Substitutions in a minibinder against a bacterial ASCH domain-containing protein

The target is a bacterial ASCH domain-containing protein: MTMKYSVPTLVVNIKQQFFAAILAQPRRKFIEYRDLTDYWETRLAKVGKPPFNLRLLNGMTPPVPEATVRVTKVVRKKRSKTIELHLGKVLNVKHWDRKKECPKR

The starting binder, our first baseline, is: QYVYSEEEAERIYRALKILAKYEKDPNKKNEYEDFAYAVLYYLKRKRKGLPPPNFDQEGDFNIEQIVRYVRSIL

Modelled complex:
Amino acid sequence: MTMKYSVPTLVVNIKQQFFAAILAQPRRKFIEYRDLTDYWETRLAKVGKPPFNLRLLNGMTPPVPEATVRVTKVVRKKRSKTIELHLGKVLNVKHWDRKKECPKR
Amino acid sequence: QYVYSEEEAERIYRALKILAKYEKDPNKKNEYEDFAYAVLYYLKRKRKGLPPPNFDQEGDFNIEQIVRYVRSIL
């Protein structure tokens, strides 16, 4: 048996304030920023063109708050030396209380 | 500047690659592969005599966190 549709996933760390903003209700952050560096260019080359998933880890201490969000567009801004990851649907949230905007369990 | 020697970083990198190779859960496999790349990037910069990567500026995993994580599961 072969899965025909496998959306690549990029695993990243993110600080709590930006993690919370991406998951905020009713208004959430729709663009995640990274520096335009060879590190991120290589990381993005592995997953290819959007759509792909962005799996956000808030730290590494279990239980790690995490969320998976679809990336719909990648924009490179050479003047400001930034990469914009344009975010779509929130697909999964674990160990995070979206109402209280804090880690849970 | 660099907290971990080339030998230490290479051992951590190899451990992550082995963990990824035999991991059946695709989510955990992706984690190991992405952690491995961060360690590889650290190692390549050290070998080139470049300053250590600033992972806080890159907005990604601290190398010390990755090393602690790997050591805790081996």

All structures and binding outcomes here are computed predictions, and none has been measured.

The first mutant is E58G. The binder's loop residue E58 hydrogen-bonds to target T37 and W40 and rests against Y39, but sits near the like-charged D35. Under E58G, predicted affinity holds roughly steady, and the baseline stays. Glycine only grazes target F18, E32, Y33 and R34. Relief from repulsion may offset the lost contacts, or they may be worth little.

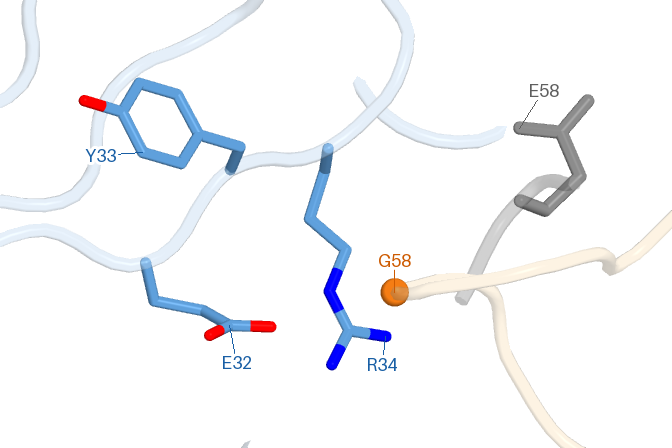
E58G near target E32, Y33 and R34, with the old binder laid onto the new pose, the old side chain gray, the new residue orange and target residues blue. Dashes in these pictures mark polar contacts in a single prediction; the text follows the consensus of the predictions, so the two can differ.

Y41I/F61D replaces two binder aromatics. Y41, in helix 2, hydrogen-bonds to target D38 and touches Y39, while F61, in the loop, lies against target V11, V12, N13, L57 and M60. The predicted effect is weaker binding. I41 finds no steady partner, and D61 trades the ring's packing for a hydrogen bond to the target's N13 backbone and a salt bridge with R34. These probably cannot repay the lost nonpolar contact, though either substitution could be responsible.

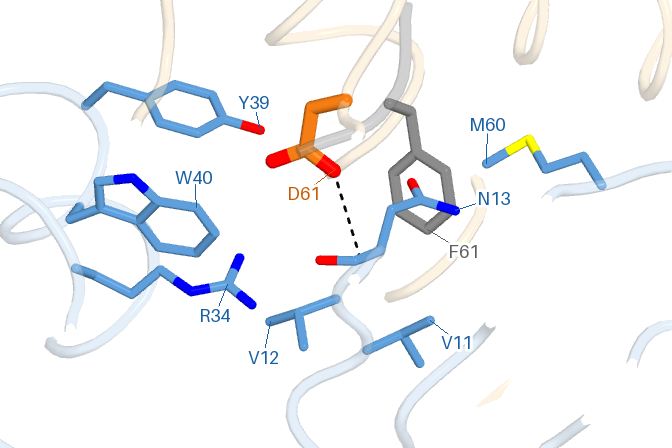
F61D with target V11, V12, N13, R34 and M60.

E33N/Y41F alters helix 2, where E33 brushes target K46, and removes the hydroxyl from Y41, the partner of target D38. Carrying this pair, the binder is expected to attach less firmly. F41 still meets target Y39 but cannot hydrogen-bond to D38, and N33 has no lasting contact. The missing hydroxyl is a plausible cause, although it is not tested alone.

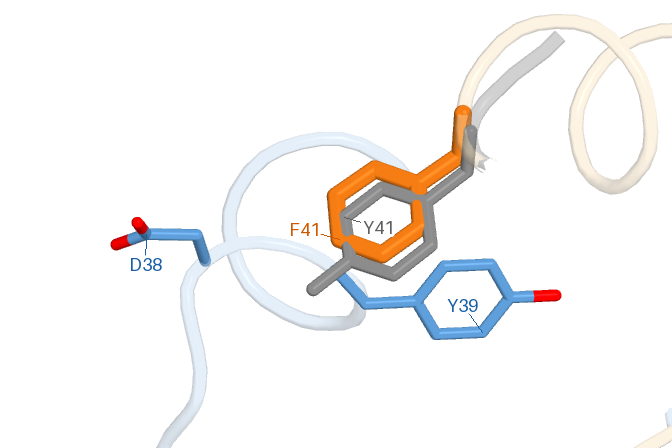
Y41F beside target D38 and Y39.

Y69S removes a helix 3 ring that leans on target M60. Once it is made, the modelled interaction is about as strong as in the baseline, which is retained. Serine hardly reaches M60, so this ring's contact seems dispensable.

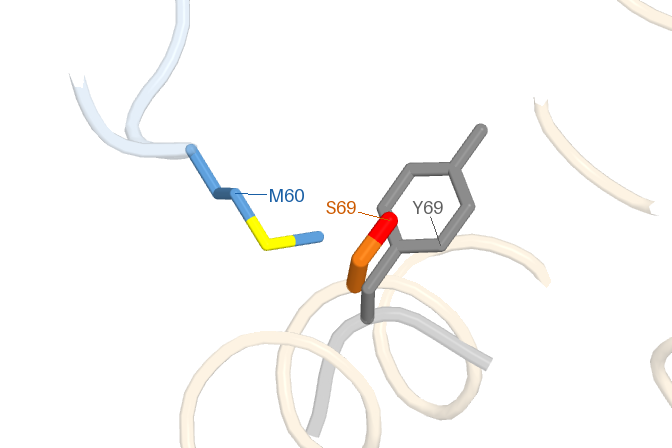
Y69S beside target M60.

F35L/I66R changes F35 in helix 2, which covers target L57 and M60, and I66 in helix 3, which also meets M60. Built from the baseline, this mutant is predicted to be a far weaker binder. It cannot be placed reliably on the target, so its contacts are unknown. A charged arginine facing a nonpolar patch is one suspect, but leucine may also fit poorly.

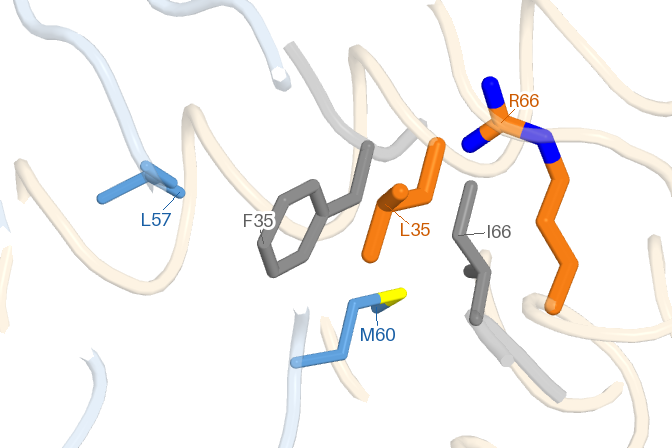
F35L/I66R with target L57 and M60.

E58M/F61M puts methionines in the loop, replacing the glutamate beside target T37, Y39 and W40 and the ring that spans target V11 to N13, L57 and M60. This mutant is computed to bind less tightly than the baseline. M58 keeps target Y39 and a backbone hydrogen bond to W40 but loses T37, and M61 no longer reaches target V11 or L57. Since position 58 tolerates glycine, the reduced packing at 61 is the likelier cause.

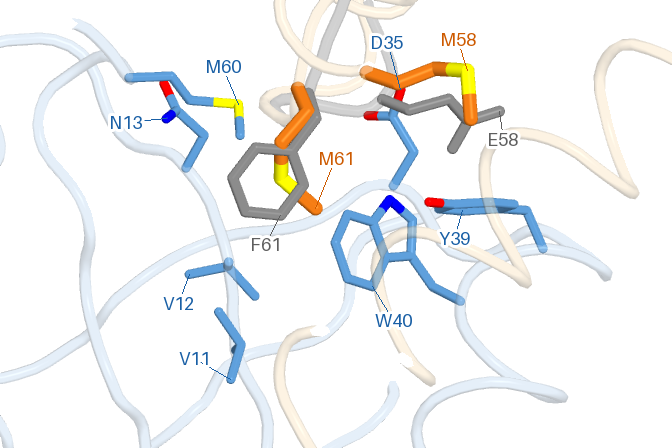
E58M/F61M with target V11, V12, N13, Y39, W40 and M60.

D34W/D60W replaces two aspartates that form salt bridges with target R43. D34, in helix 2, also hydrogen-bonds to the target's V11 backbone, and D60, in the loop, to its N13 backbone and Y39. Under these substitutions, predicted affinity drops sharply. No dependable bound structure emerges. Tryptophan has neither the charge nor the hydrogen-bond acceptors of a carboxylate, and its bulk may crowd the site.

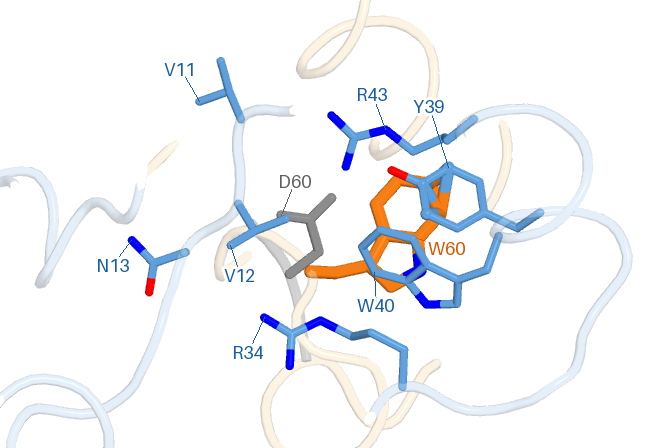
D60W with target N13, Y39, W40 and R43.

E31T changes a helix 2 glutamate that touches target V11 and pairs with R55, while lying near the target's acidic E66. The likely effect, as modelled, is that binding gets weaker. Threonine hydrogen-bonds to R55 but gives up the salt bridge and the packing, which suggests that a neutral partner serves this arginine less well.

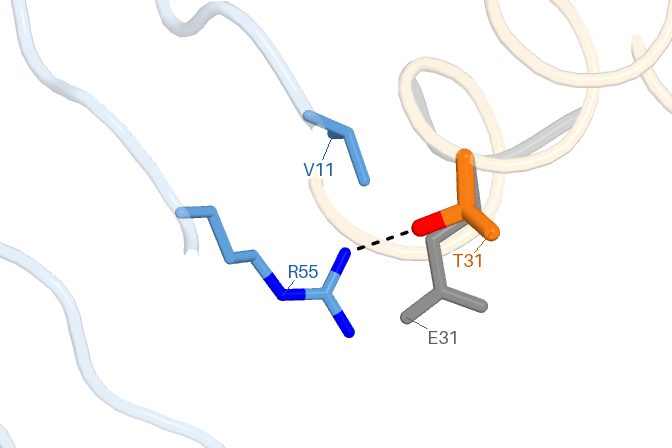
E31T with target V11 and R55.

E31D/Q57E shortens that same partner of target R55 and adds a charge at loop residue Q57, which skims target D35. Carrying both, the binder is predicted to attach more firmly, and this becomes the baseline. D31 keeps the R55 salt bridge without the close approach to target E66, and binder N30 now touches target T9. E57 has no steady contact, so retaining the attraction while easing repulsion at 31 is a reasonable explanation, though neither substitution is isolated.

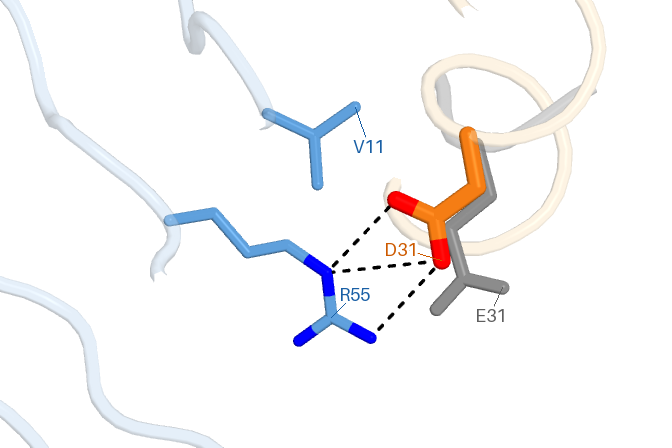
E31D with target V11 and R55.

F35I replaces the helix 2 ring that, in this baseline, rests on target M60. Once it is made, the predicted interaction is strengthened, and F35I is carried forward. Isoleucine still meets M60, while binder Y41 settles against target D38 and binder N30 loses its hold on target T9. The smaller, branched side chain may seat the helix better, but the contacts do not clearly explain the gain.

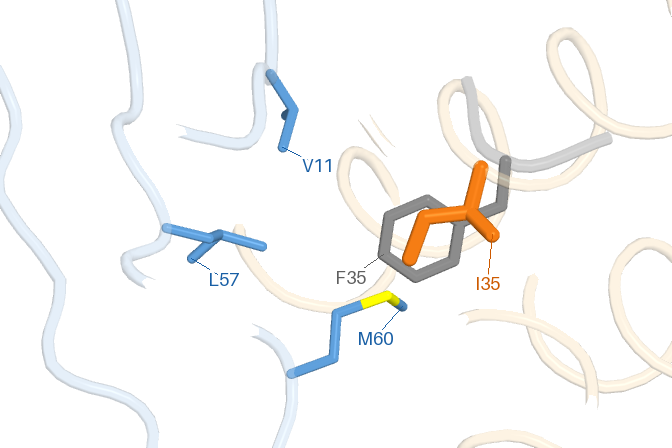
F35I with target V11, L57 and M60.

D60H/F61W changes neighbouring loop residues: the aspartate bonded to target N13, Y39 and R43, and the ring lying across target V11 to N13, L57 and M60. Set against the baseline, this is a much weaker binder in the prediction. W61 touches the same residues as phenylalanine, whereas H60 exchanges the aspartate's polar bonds for a hydrogen bond to target W40. Binder Y41 also leaves target D38. The lost carboxylate probably matters most, though tryptophan's bulk may contribute.

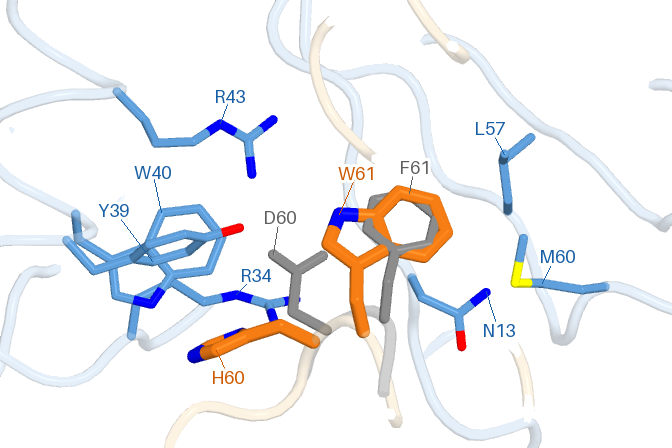
D60H/F61W with target N13, Y39, W40, R43, L57 and M60.

E58P puts proline in the loop, where E58 now makes only glancing contact with target N13. This mutant is expected to bind about as tightly as the baseline, and is not kept. Proline lies against target Y33 and R34, and binder N30 regains a hydrogen bond to the target's T9 backbone. Position 58 appears to tolerate very different shapes.

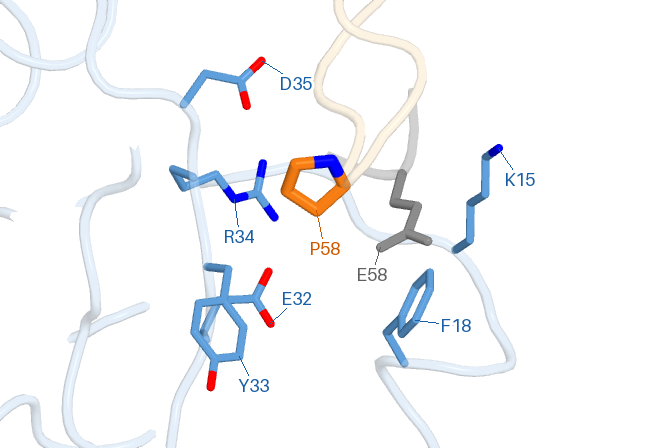
E58P with target F18, Y33, R34 and D35.

A38M/F55I changes two binder residues near target Y39: A38 in helix 2 scarcely reaches it, and F55 in the loop lies against it. Under this pair, computed affinity goes down. M38 brushes several target residues without packing well, I55 leaves Y39, and binder F61 shifts from target V11 toward Y39. Crowding at 38, loss of the ring at 55, or both could account for it.

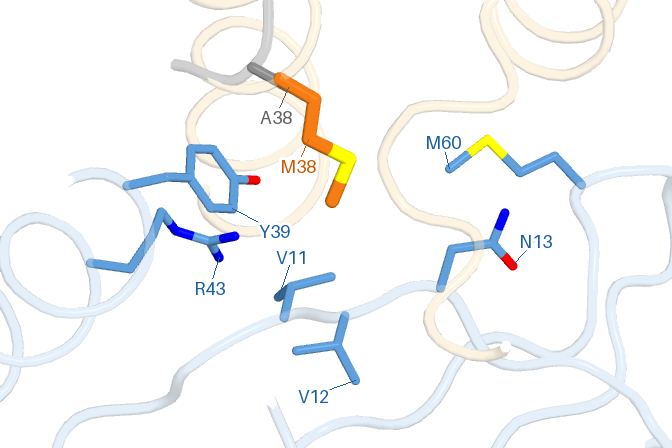
A38M with target V11, N13, Y39, R43 and M60.

Y37V/I66L replaces a helix 2 tyrosine lying along target Y39, T42 and R43, and the helix 3 isoleucine on target M60. The expected effect is that binding weakens. L66 still touches M60, but V37 reaches only R43. Binder I35 also loses target M60, and binder Y41 its hydrogen bond to target D38. Valine is probably too small to cover the target helix, although leucine may disturb the packing too.

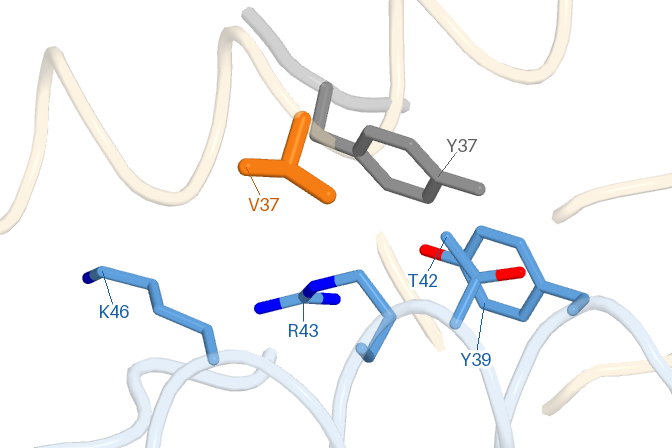
Y37V with target Y39, T42, R43 and K46.

N30K/E58K introduces lysines at helix 2 residue N30, which grazes target T9 and V11, and loop residue E58, which grazes target N13. Carrying them, the binder is modelled as attaching more firmly, and both join the baseline. K30 hydrogen-bonds to the target's T9 backbone and lies on V11, K58 meets target F18, and binder A38 closes onto target Y39. A salt bridge from binder D34 to target K46 is lost. Lysine's reach may turn marginal positions into useful ones, but the credit cannot be divided.

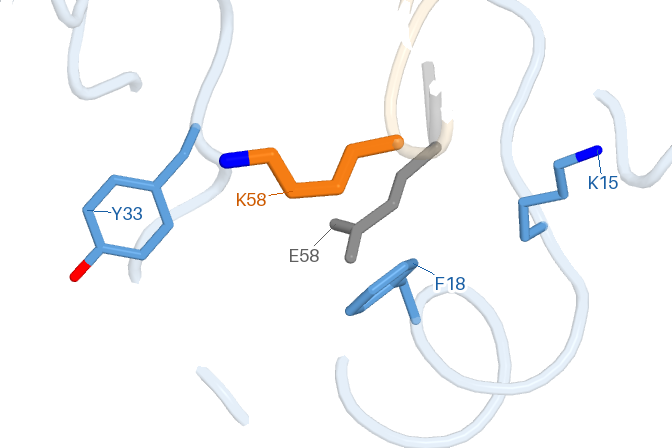
E58K with target K15, F18 and Y33.

I35L/Y37W alters helix 2, where I35 touches target M60 and Y37 touches target Y39 and R43. Once these substitutions are made, the predicted interaction is severely undermined. There is no trustworthy pose to interpret. Tryptophan may be too large, and leucine at 35 has now appeared in two heavy losses, though never alone.

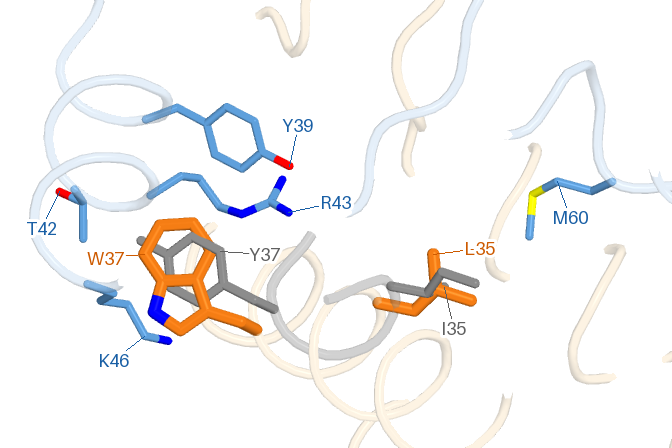
I35L/Y37W with target Y39, T42, R43 and M60.

A38G/F61N removes the helix 2 methyl group against target Y39 and the loop ring on target V11 to N13, L57 and M60. Made from the baseline, this mutant is computed to be by far the weaker binder. Its placement is uncertain, but asparagine should cover a nonpolar patch poorly, and glycine may loosen the helix.

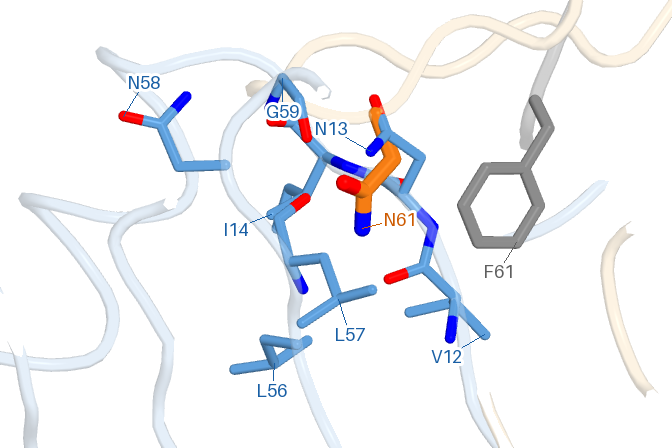
F61N, with the mutant laid onto the earlier design's pose, near target V12, N13, I14 and L57.

F55Y/D60L adds a hydroxyl to the loop ring on target Y39 and replaces the aspartate bonded to target N13, Y39 and R43. This mutant is predicted to bind much less tightly than the baseline. L60 merely rests on Y39, and Y55 has no persistent contact. As with histidine and tryptophan at 60, losing the carboxylate's bonds is the probable main cost.

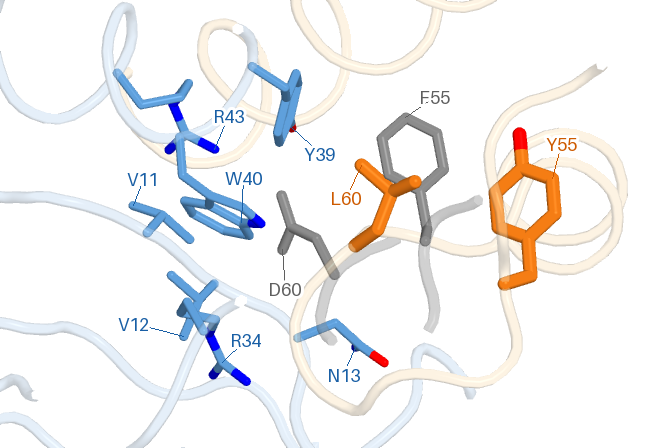
F55Y/D60L with target N13, Y39, W40 and R43.

D34N/Y37L changes helix 2, where D34 bonds to the target's V11 backbone and R43, and Y37 lies on target Y39 and R43. Under this pair, modelled affinity falls steeply. N34 keeps the backbone bond, but its salt bridge becomes a hydrogen bond, while L37 touches target R43 and K46 and misses Y39. Binder K30 also loses target T9 and V11, and binder Y41 its hydrogen bond to target D38. Removing the charge and the ring together seems to unsettle contacts along the helix.

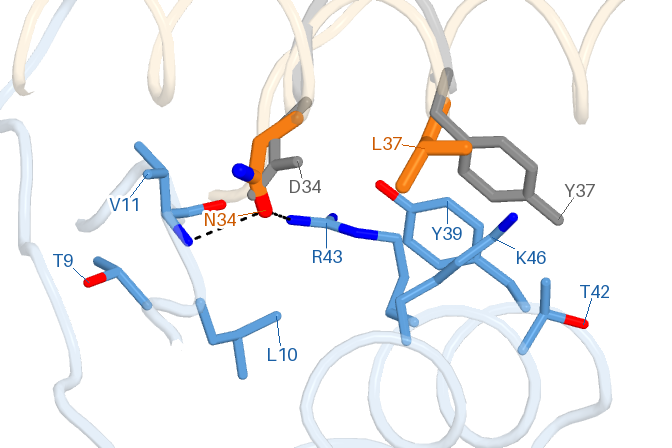
D34N/Y37L with target T9, V11, Y39, R43 and K46.

The best design carries N30K/E31D/F35I/Q57E/E58K, has a confidently modelled interface, and is predicted to bind far better than the start. Its sequence is: QYVYSEEEAERIYRALKILAKYEKDPNKKKDYEDIAYAVLYYLKRKRKGLPPPNFDEKGDFNIEQIVRYVRSIL

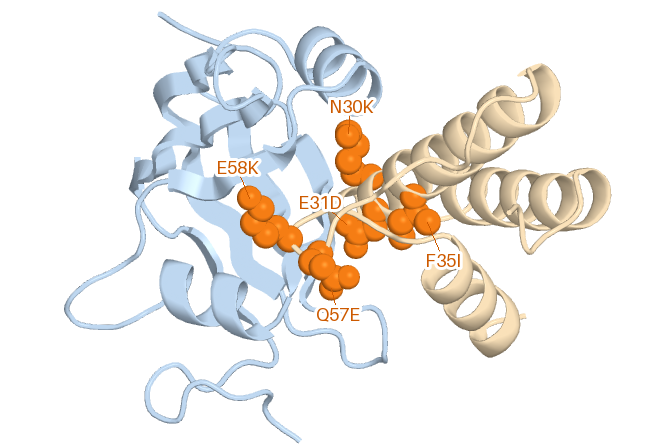
The final complex, with the target pale blue, the binder pale orange and side chains that differ from the start as orange spheres.

Against this target, the predictions favor short acidic side chains facing its arginines. Binder D34 and D60 pair with target R43 and hydrogen-bond to the strand backbone at V11 and N13, and every mutant that replaces either fares far worse, although each carries a second substitution. Binder D31 pairs with target R55 while staying clear of E66.

Around these charges, they favor well-fitted packing: phenylalanine at binder 61 across target V11, V12, L57 and M60, isoleucine at 35 on target M60, and tyrosines at 37 and 41 along the target helix bearing D38, Y39 and R43. On the less direct evidence of paired substitutions, binder A38, F55 and I66 are also worth keeping. Lysines at binder 30 and 58 help as a pair, while position 58 also tolerates glycine or proline, and 69 tolerates serine. The predictions argue against neutralizing the key acids, putting polar or charged groups at binder 61 or 66, and trading the rings at 37, 41 and 61 for aliphatic side chains.